Q: The target is a YdcH family protein from Betaproteobacteria: MNESLHSPQRHLIELRMAHADLDQLIDAAGEQATIDELALKRLKKRRLMLRDQISLLEAELDPPSKA

The starting binder is an antibody Fv: VH: QVQLPESGPRLVKPSETLSLTCSVSGESISSGDRAWTWIRQHPGKGLEWIGNILLPSFPFYSPSLKTRLTISIDTSKNQFYLRLNSATAADTAVYYCARLPFNLLDEFGRLSISAVWGQGTTVTVSS VL: DIVMTQSPLSLPVTPGEPASISCRSSQSLVYNDGRSQLDWYLQKPGQSPQLLIYLASYRFSGVPDRFSGSGSGTYFTLKISRVEAEDVGVYYCMQRLQIQSTFGQGTKVEIK

In silico complex, binder last:
């Protein structure tokens, strides 16, 4: 078990890795000669959910400055 | 506790098809969000990526093997497969199935990195 | 495809001494998030490869802290601060920027 998995900073790194992995898979799948469009849409929806989670955690760790 | 045992004939005659099965336990292969991979290692040589598969419709192949190679998946059996047609002595190798580094979510929403390899199976192509 | 080149290919070591292995890629491994998609594996004699380092510098769970990775872009280094007898085997770098993952040739570490 990774001891650093509890840190918000480590969690952000892992979310970005998960997003990168999924993004690369989506790109490769979209370049296939035969495309399963329903499966591809499902992957894209999951990518969007990861992006939302990343955005929320980024805002939590680096909140907007007081202006 | 994900395990990826490889199985199949250890001896294949030249010109015949090399066929292997990877049986996945401890994790479902039906999610379609991670790649299930075949890698081989020739005697005394390094690791060579052969191909992977996400879903039945999304196989990916090494360009050098593409014309002879089929990778398929059966989600109901939690297995994925390697078929390499027209085998030659040059296909003699240890064959591994693997799930390369990937993030898993636990029941508390925490990510952890996971990477799993099978134990490898030696396939000899010989008369 | 992305070619991965390791140096040295053979590395005899004395237990207790440091070791360093380099890996170069034919193109940048940096993804959109600024991280390099480079992993390190160890294949001990008679065993399957096991993950040591991911994303160039993060130690996998259970890997001793004598192992460290560094580098970015096209040049990466794996260091063992004090080699132990159990560290013998073949070390591989692997890129996963592309779906076609490619490995370096391997560096065989052995006790001299």
């Amino acid at each position: 078990m990774n001891e650093s998995l509890h840190s918000p900073q480590r969690h952000l790194i892992e979310l970005r890795m998960a997003h990168a992995d999924l993004d690369q898979l989506i790109d490769a799948a979209g370049e296939q000669a035969t495309i399963d469009e329903l499966a591809l849409k499902r992957l894209k929806k999951r990518r969007l959910m990861l992006r939302d989670q990343i955005s929320l955690l980024e805002a939590e760790l680096d909140p907007p400055s007081k202006a | 506790q994900v395990q990826l045992p490889e199985s199949g004939p250890r001896l294949v005659k030249p010109s015949e098809t090399l066929s292997l099965t990877c049986s996945v336990s401890g994790e479902s292969i039906s999610s379609g969000d991670r790649a299930w991979t075949w890698i081989r290692q020739h005697p005394g040589k390094g690791l060579e990526w052969i191909g992977n598969i996400l879903l039945p419709s999304f196989p990916f192949y090494s360009p050098s093997l593409k014309t002879r190679l089929t990778i398929s998946i059966d989600t109901s059996k939690n297995q994925f497969y390697l078929r390499l047609n027209s085998a030659t002595a040059a296909d003699t190798a240890v064959y591994y199935c693997a799930r390369l580094p990937f993030n898993l979510l636990d029941e508390f929403g925490r990510l952890s990195i996971s990477a799993v390899w099978g134990q490898g199976t030696t396939v000899t192509v010989s008369s | 495809d992305i070619v991965m080149t390791q140096s040295p290919l053979s590395l005899p070591v004395t237990p207790g001494e440091p070791a360093s292995i380099s890996c170069r890629s034919s193109q940048s491994l940096v993804y959109n998030d600024g991280r390099s998609q480079l992993d390190w594996y160890l294949q001990k004699p008679g065993q399957s490869p096991q993950l040591l380092i991911y994303l160039a510098s993060y130690r996998f769970s259970g890997v001793p802290d004598r192992f460290s990775g560094s580098g970015s872009g096209t040049y990466f280094t794996l260091k063992i601060s004090r080699v132990e007898a159990e560290d013998v085997g073949v070390y591989y770098c692997m890129q996963r920027l592309q779906i076609q993952s490619t490995f370096g040739q391997g560096t065989k570490v052995e006790i001299k």

How does it sit?

A: It lies mainly against target helices. Heavy-chain CDR-H2 meets the target between L25 and L43, while CDR-H3 reaches target E14, M17 and A18. The light chain follows the target from R10 to A28, with a salt bridge from light-chain R96 to target D21. All structures and outcomes here come from computation, not from measurement. Numbering is sequential along each chain, and each step is compared with the reference, the best design so far.

Q: The first step is heavy-chain F58L+N103R. F58 rests against target A29, D36, A39 and L43, and N103 against target A18. What happens?

A: Predicted affinity is lower, and no reliable pose emerges. Shrinking the ring or introducing a long, charged arginine could each be responsible.

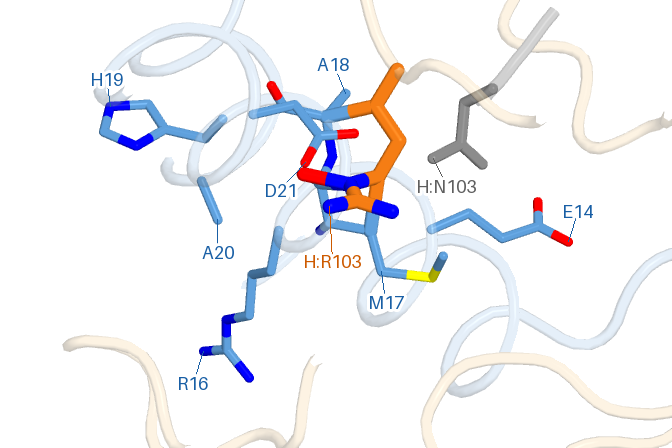
Heavy-chain N103R near target M17, A18 and D21, with the old side chain gray, the new one orange and target residues blue. The close-ups each come from a single predicted structure, whose polar contacts are dashed; the text follows the consensus of the predictions, so the two can differ.

Q: What about light-chain R96F, at the salt bridge to target D21?

A: The variant is predicted to bind worse, and its placement is uncertain. Phenylalanine cannot pair with a carboxylate, so the lost charge is a likely cause.

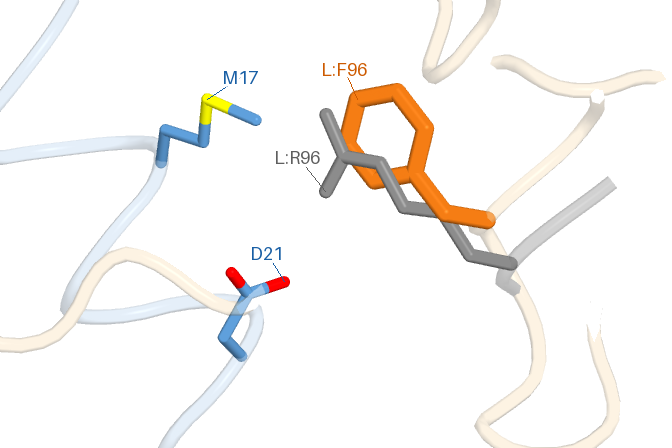
Light-chain R96F with target M17 and D21.

Q: Heavy-chain F58W enlarges the ring that meets target A29, D36, A39 and L43. How does it fare?

A: The prediction is about level. Tryptophan keeps those contacts and adds target L25 and L40, but heavy-chain S57 loses its hydrogen bond to target D36, and light-chain R35 leaves target I13. Gains and losses may cancel. The reference stays.

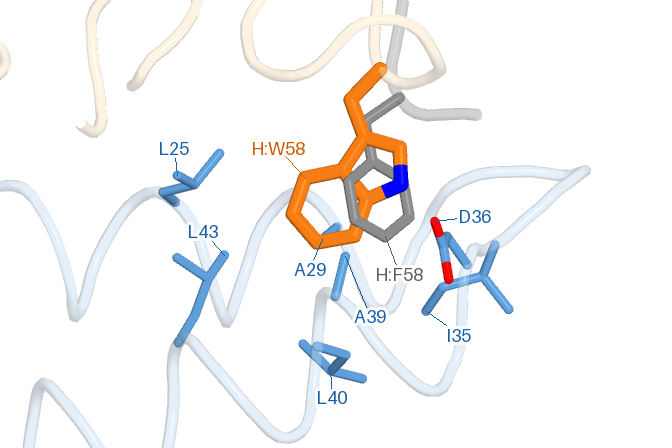
Heavy-chain F58W among target L25, A29, D36, A39, L40 and L43.

Q: Light-chain Y54, a framework residue, hydrogen-bonds to target R10 and E14 and touches M17. What does Y54F do?

A: Predicted affinity is essentially unchanged, so tyrosine stays. Phenylalanine gives up the hydrogen bonds but lies against target R10, I13 and M17, suggesting that the ring matters more than the hydroxyl.

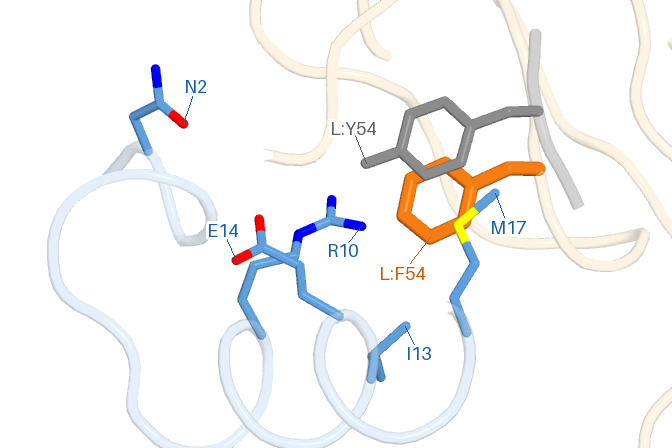
Light-chain Y54F beside target R10, I13, E14 and M17.

Q: Next is heavy-chain R110Y + light-chain R96Y. R110, in CDR-H3, has no lasting target contact, while R96 pairs with target D21.

A: This comes out behind in the prediction, without a dependable pose. Losing the salt bridge could be enough, as R96F suggests, though R110Y may contribute.

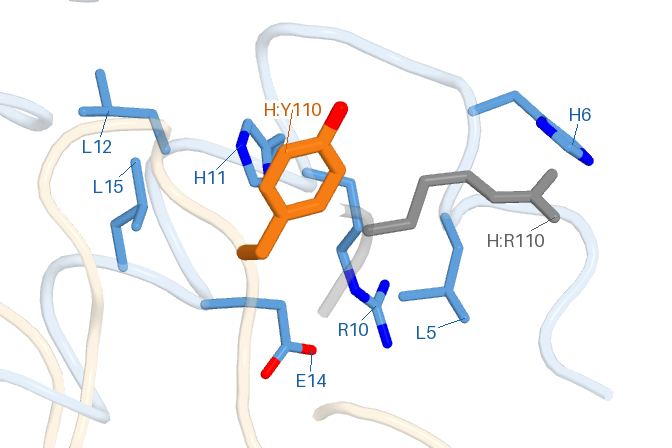
Heavy-chain R110Y laid onto the reference pose, with target R10, H11, E14 and L15.

Q: Heavy-chain A35, in CDR-H1, also makes no consistent contact with the target. What comes of A35S?

A: The predicted effect is positive, and this becomes the reference. Serine has no persistent target contact either, so the contacts do not explain the gain. Its small hydroxyl might help support the neighboring loops.

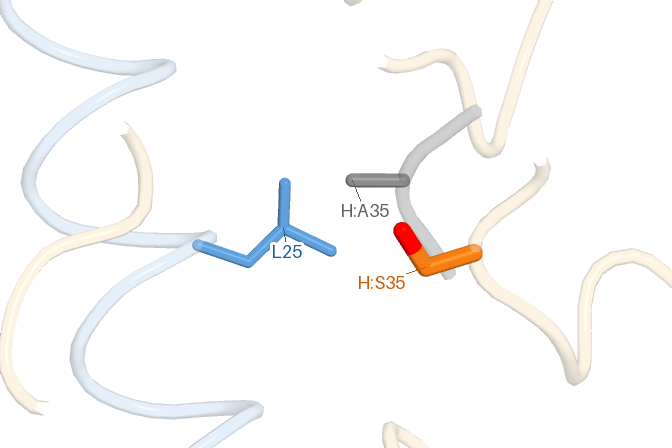
Heavy-chain A35S near target L25.

Q: Now heavy-chain L105Q + light-chain R96N. In this reference, L105 touches target L50 and makes a backbone hydrogen bond with R46. R96 bridges to target D21, touches M17 and has a backbone hydrogen bond with Q24.

A: Predicted affinity is much lower, and the complex cannot be placed with confidence. A hydrophobic contact and a charge pair are both at stake, and their shares cannot be separated.

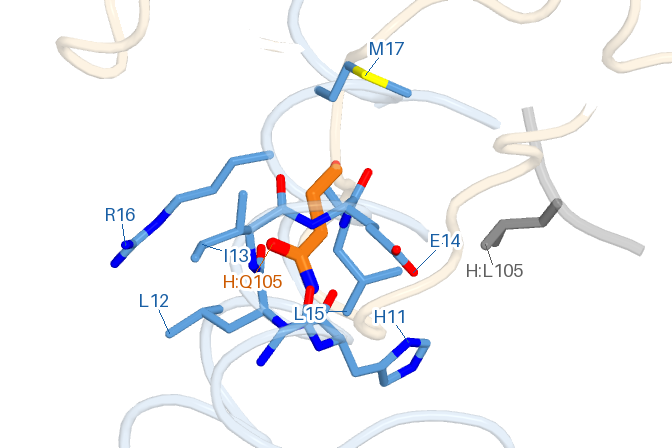
Heavy-chain L105Q laid onto the reference pose, with target R10 through M17.

Q: Heavy-chain P101, in CDR-H3, only grazes target M17 and D21. How does P101I compare?

A: It is predicted to bind worse, although isoleucine settles against target M17 and light-chain D33 gains contact with target R16. Added contacts do not account for that. Proline may be holding the loop in a useful shape.

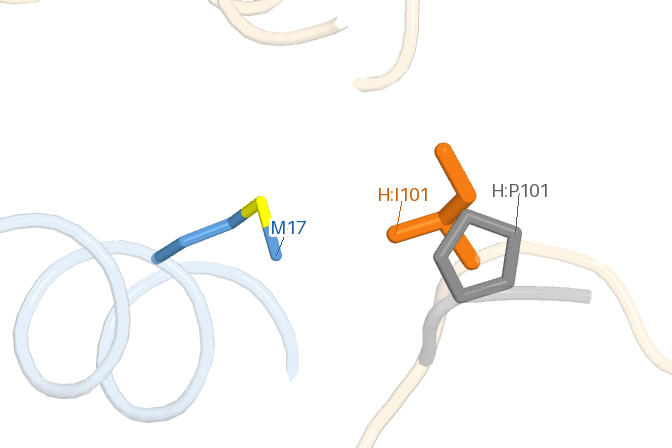
Heavy-chain P101I beside target M17.

Q: Heavy-chain N103 sits at the edge of contact with target A18 and D21. What about N103T?

A: It comes out far ahead in the prediction and becomes the reference. Threonine nestles against target M17 and A18 and hydrogen-bonds to D21. Its methyl and hydroxyl seem well matched to a spot where nonpolar surface adjoins a carboxylate. Nearby contacts rearrange, with heavy-chain P101 meeting target D21 as heavy-chain F102 leaves it.

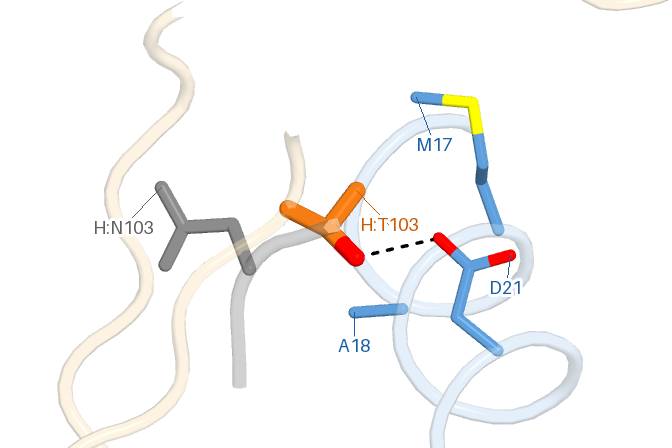
Heavy-chain N103T with target M17, A18 and D21.

Q: Heavy-chain T103N+S114T changes that threonine, with its contacts to target M17, A18 and D21, and a CDR-H3 serine that has no regular target partner.

A: The predicted effect is strongly negative. Asparagine only brushes target A18 and D21, without the hydrogen bond, and T114 finds no lasting contact. Since N103T helps on its own, undoing it probably explains most of the drop.

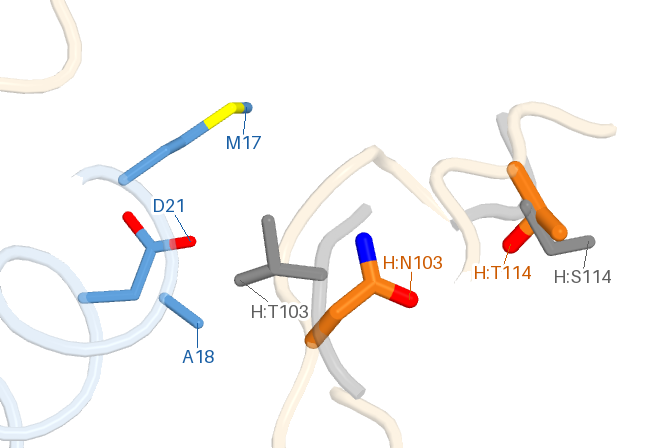
Heavy-chain T103N+S114T, with target M17, A18 and D21.

Q: What of heavy-chain L55V + light-chain Q37Y? L55, in CDR-H2, skims target A39 and R42. Q37, in CDR-L1, just reaches target A20.

A: Predicted affinity is higher, and both mutations enter the reference. Y37 lies against target M17 and A20, while V55 only grazes target L43. Heavy-chain P56 gains target A39, and heavy-chain S57 and F58 draw away from target D36. An aromatic ring covering nonpolar helix surface is a plausible benefit, but neither mutation is tested alone.

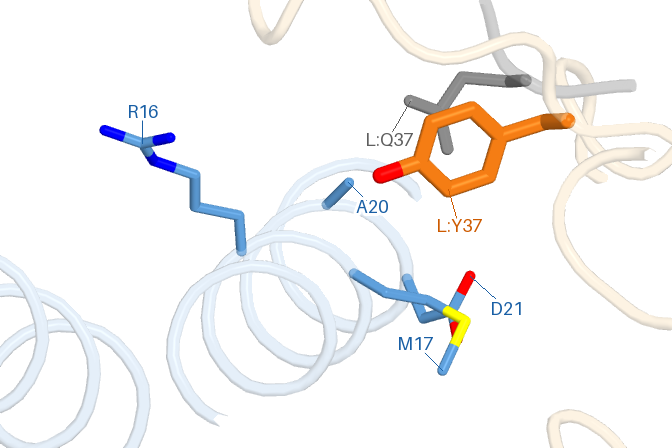
Light-chain Q37Y near target R16, M17, A20 and D21.

Q: Heavy-chain S35 is now in marginal contact with target L25. What does S35F give?

A: The design is predicted to bind much worse. Phenylalanine does reach target L25, but heavy-chain P101 loses target D21 and L25, and heavy-chain F102 shifts from target M17 to D21. The ring probably crowds CDR-H3 in a space that accommodates alanine or serine.

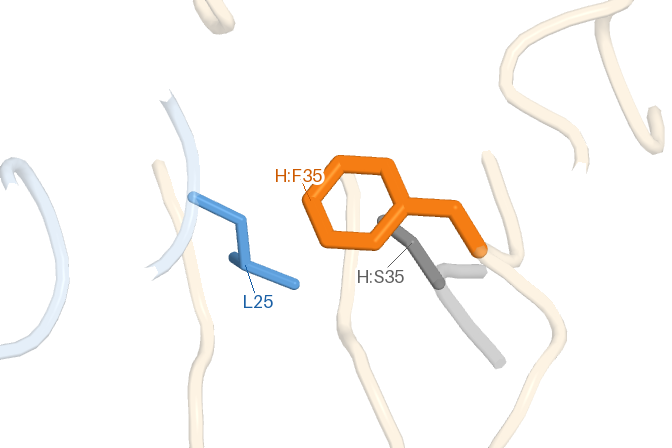
Heavy-chain S35F beside target L25.

Q: Consider heavy-chain F60H+I113F. F60 covers target L25, A28 and A29, and I113 leans on target E14.

A: The pair falls far behind in the prediction. H60 keeps only target A28, while F113 meets target E14 and M17. Heavy-chain T103 loses its hydrogen bond to target D21, and heavy-chain L111 leaves target A18. Histidine may cover the nonpolar patch poorly, or F113 may displace CDR-H3, or both.

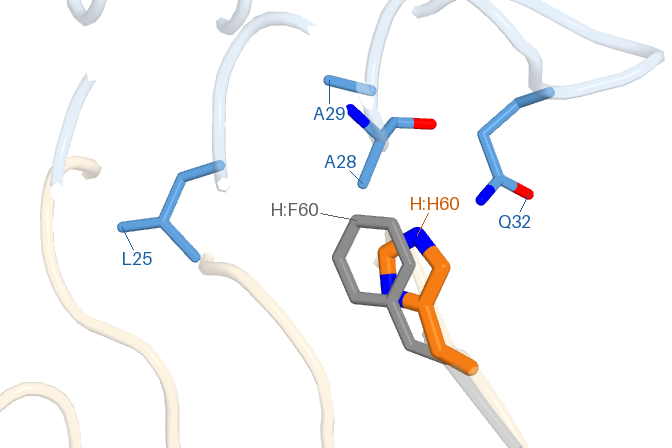
Heavy-chain F60H with target L25, A28, A29 and Q32.

Q: Heavy-chain F58 now sits among target A29, I35, A39, L40 and L43. And F58V?

A: Predicted affinity is far lower. Valine touches only target A29 and Q32, and heavy-chain F60 loses target L25. With tryptophan tolerated earlier, the likely explanation is that this hydrophobic hollow needs a large side chain to fill it.

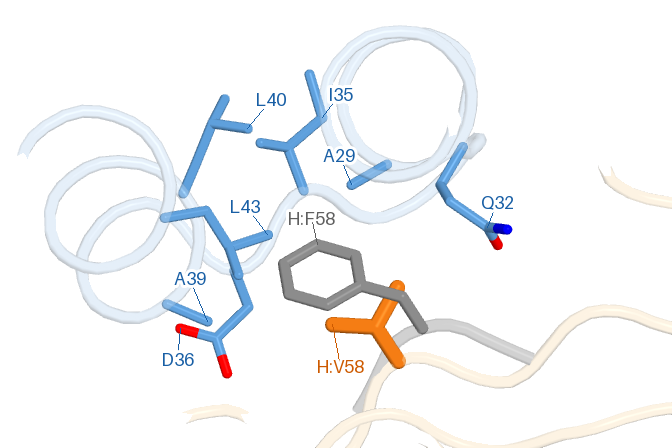
Heavy-chain F58V near target A29, Q32, I35, A39, L40 and L43.

Q: In heavy-chain P56G+T103Y, the proline contacts target A39, and the threonine touches target M17 and A18 and hydrogen-bonds to D21. What is the result?

A: The predicted effect is large and negative. G56 hardly reaches target A39 and R42. Y103 turns toward target L22 and R46, leaving M17 and A18, with a backbone hydrogen bond to D21. Heavy-chain P101 also loses target D21 and L25. Tyrosine may be too bulky for threonine's niche, and glycine may loosen CDR-H2, but the blame cannot be divided.

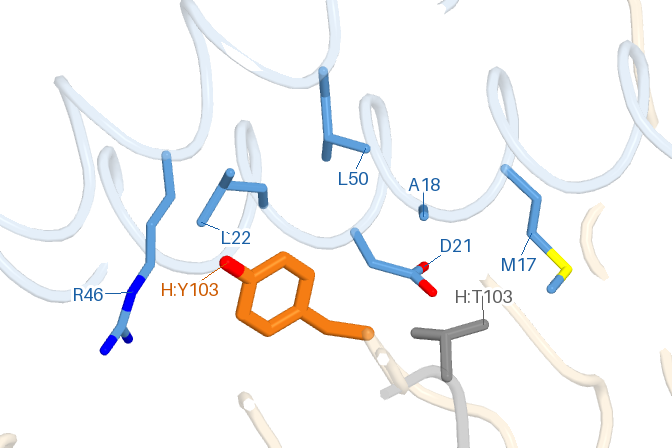
Heavy-chain T103Y with target M17, A18, D21, L22 and R46.

Q: Light-chain Y31, in CDR-L1, lies over target A20 and hydrogen-bonds to D23. How does Y31S do?

A: It comes out far behind in the prediction. Serine scarcely meets target A20 and loses D23, and the bond from heavy-chain T103 to target D21 also disappears. A hydroxyl alone seems insufficient without the ring to cover the helix and provide reach.

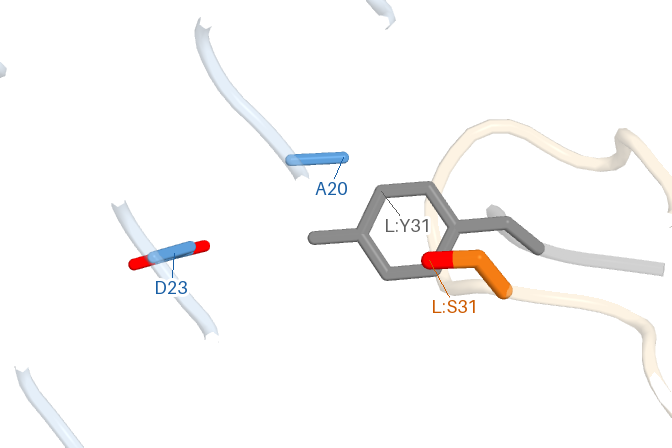
Light-chain Y31S near target A20 and D23.

Q: Heavy-chain S57, in CDR-H2, has only a glancing contact with target D36. What about S57Y?

A: This variant is predicted to bind far worse and has no trustworthy pose. Tyrosine might crowd the loop beside heavy-chain F58, though there are no contacts to confirm that.

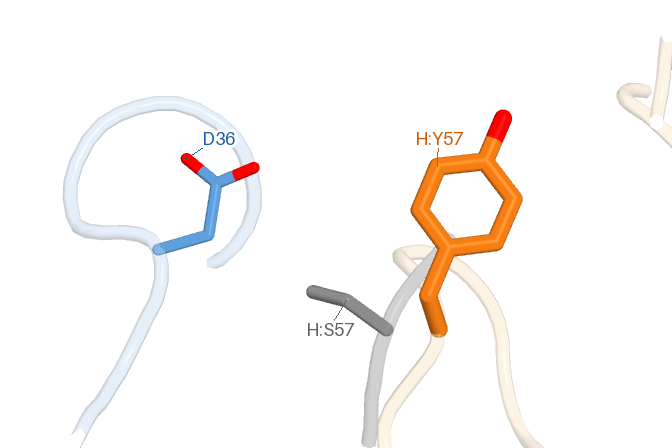
Heavy-chain S57Y laid onto the reference pose, near target D36.

Q: Which design is best overall?

A: It carries heavy-chain A35S+L55V+N103T and light-chain Q37Y. Its predicted affinity is much higher than the starting design's, with moderate confidence in the modelled interface. Its sequences are: VH: QVQLPESGPRLVKPSETLSLTCSVSGESISSGDRSWTWIRQHPGKGLEWIGNILVPSFPFYSPSLKTRLTISIDTSKNQFYLRLNSATAADTAVYYCARLPFTLLDEFGRLSISAVWGQGTTVTVSS VL: DIVMTQSPLSLPVTPGEPASISCRSSQSLVYNDGRSYLDWYLQKPGQSPQLLIYLASYRFSGVPDRFSGSGSGTYFTLKISRVEAEDVGVYYCMQRLQIQSTFGQGTKVEIK

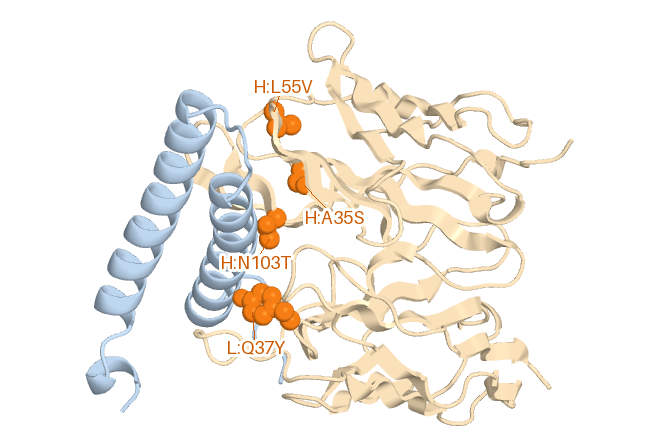
The whole final complex, with the target pale blue, the binder pale orange and side chains that differ from the start as orange spheres.

Q: What does this target want from a binder?

A: The predictions favor two well-fitted regions. Around target D21, they favor a compact hydrogen-bonding threonine at heavy-chain 103 and a positively charged arginine at light-chain 96. Aromatic rings cover the adjoining helix: light-chain Y31 at target A20 and D23, light-chain 54 at target M17, where the hydroxyl appears optional, and probably light-chain Y37.

Over target L25, A29, I35, A39, L40 and L43, they favor a large aromatic at heavy-chain 58, with heavy-chain F60 probably helping alongside. Behind these contacts, they prefer small serines at heavy-chain 35 and 57 and proline at heavy-chain 101.

The things to avoid are removing the charge facing target D21, shrinking heavy-chain F58 or light-chain Y31, and putting bulky rings at heavy-chain 35, 57 or possibly 103. Extra contact alone does not raise predicted affinity, particularly when it disturbs the neighboring loops.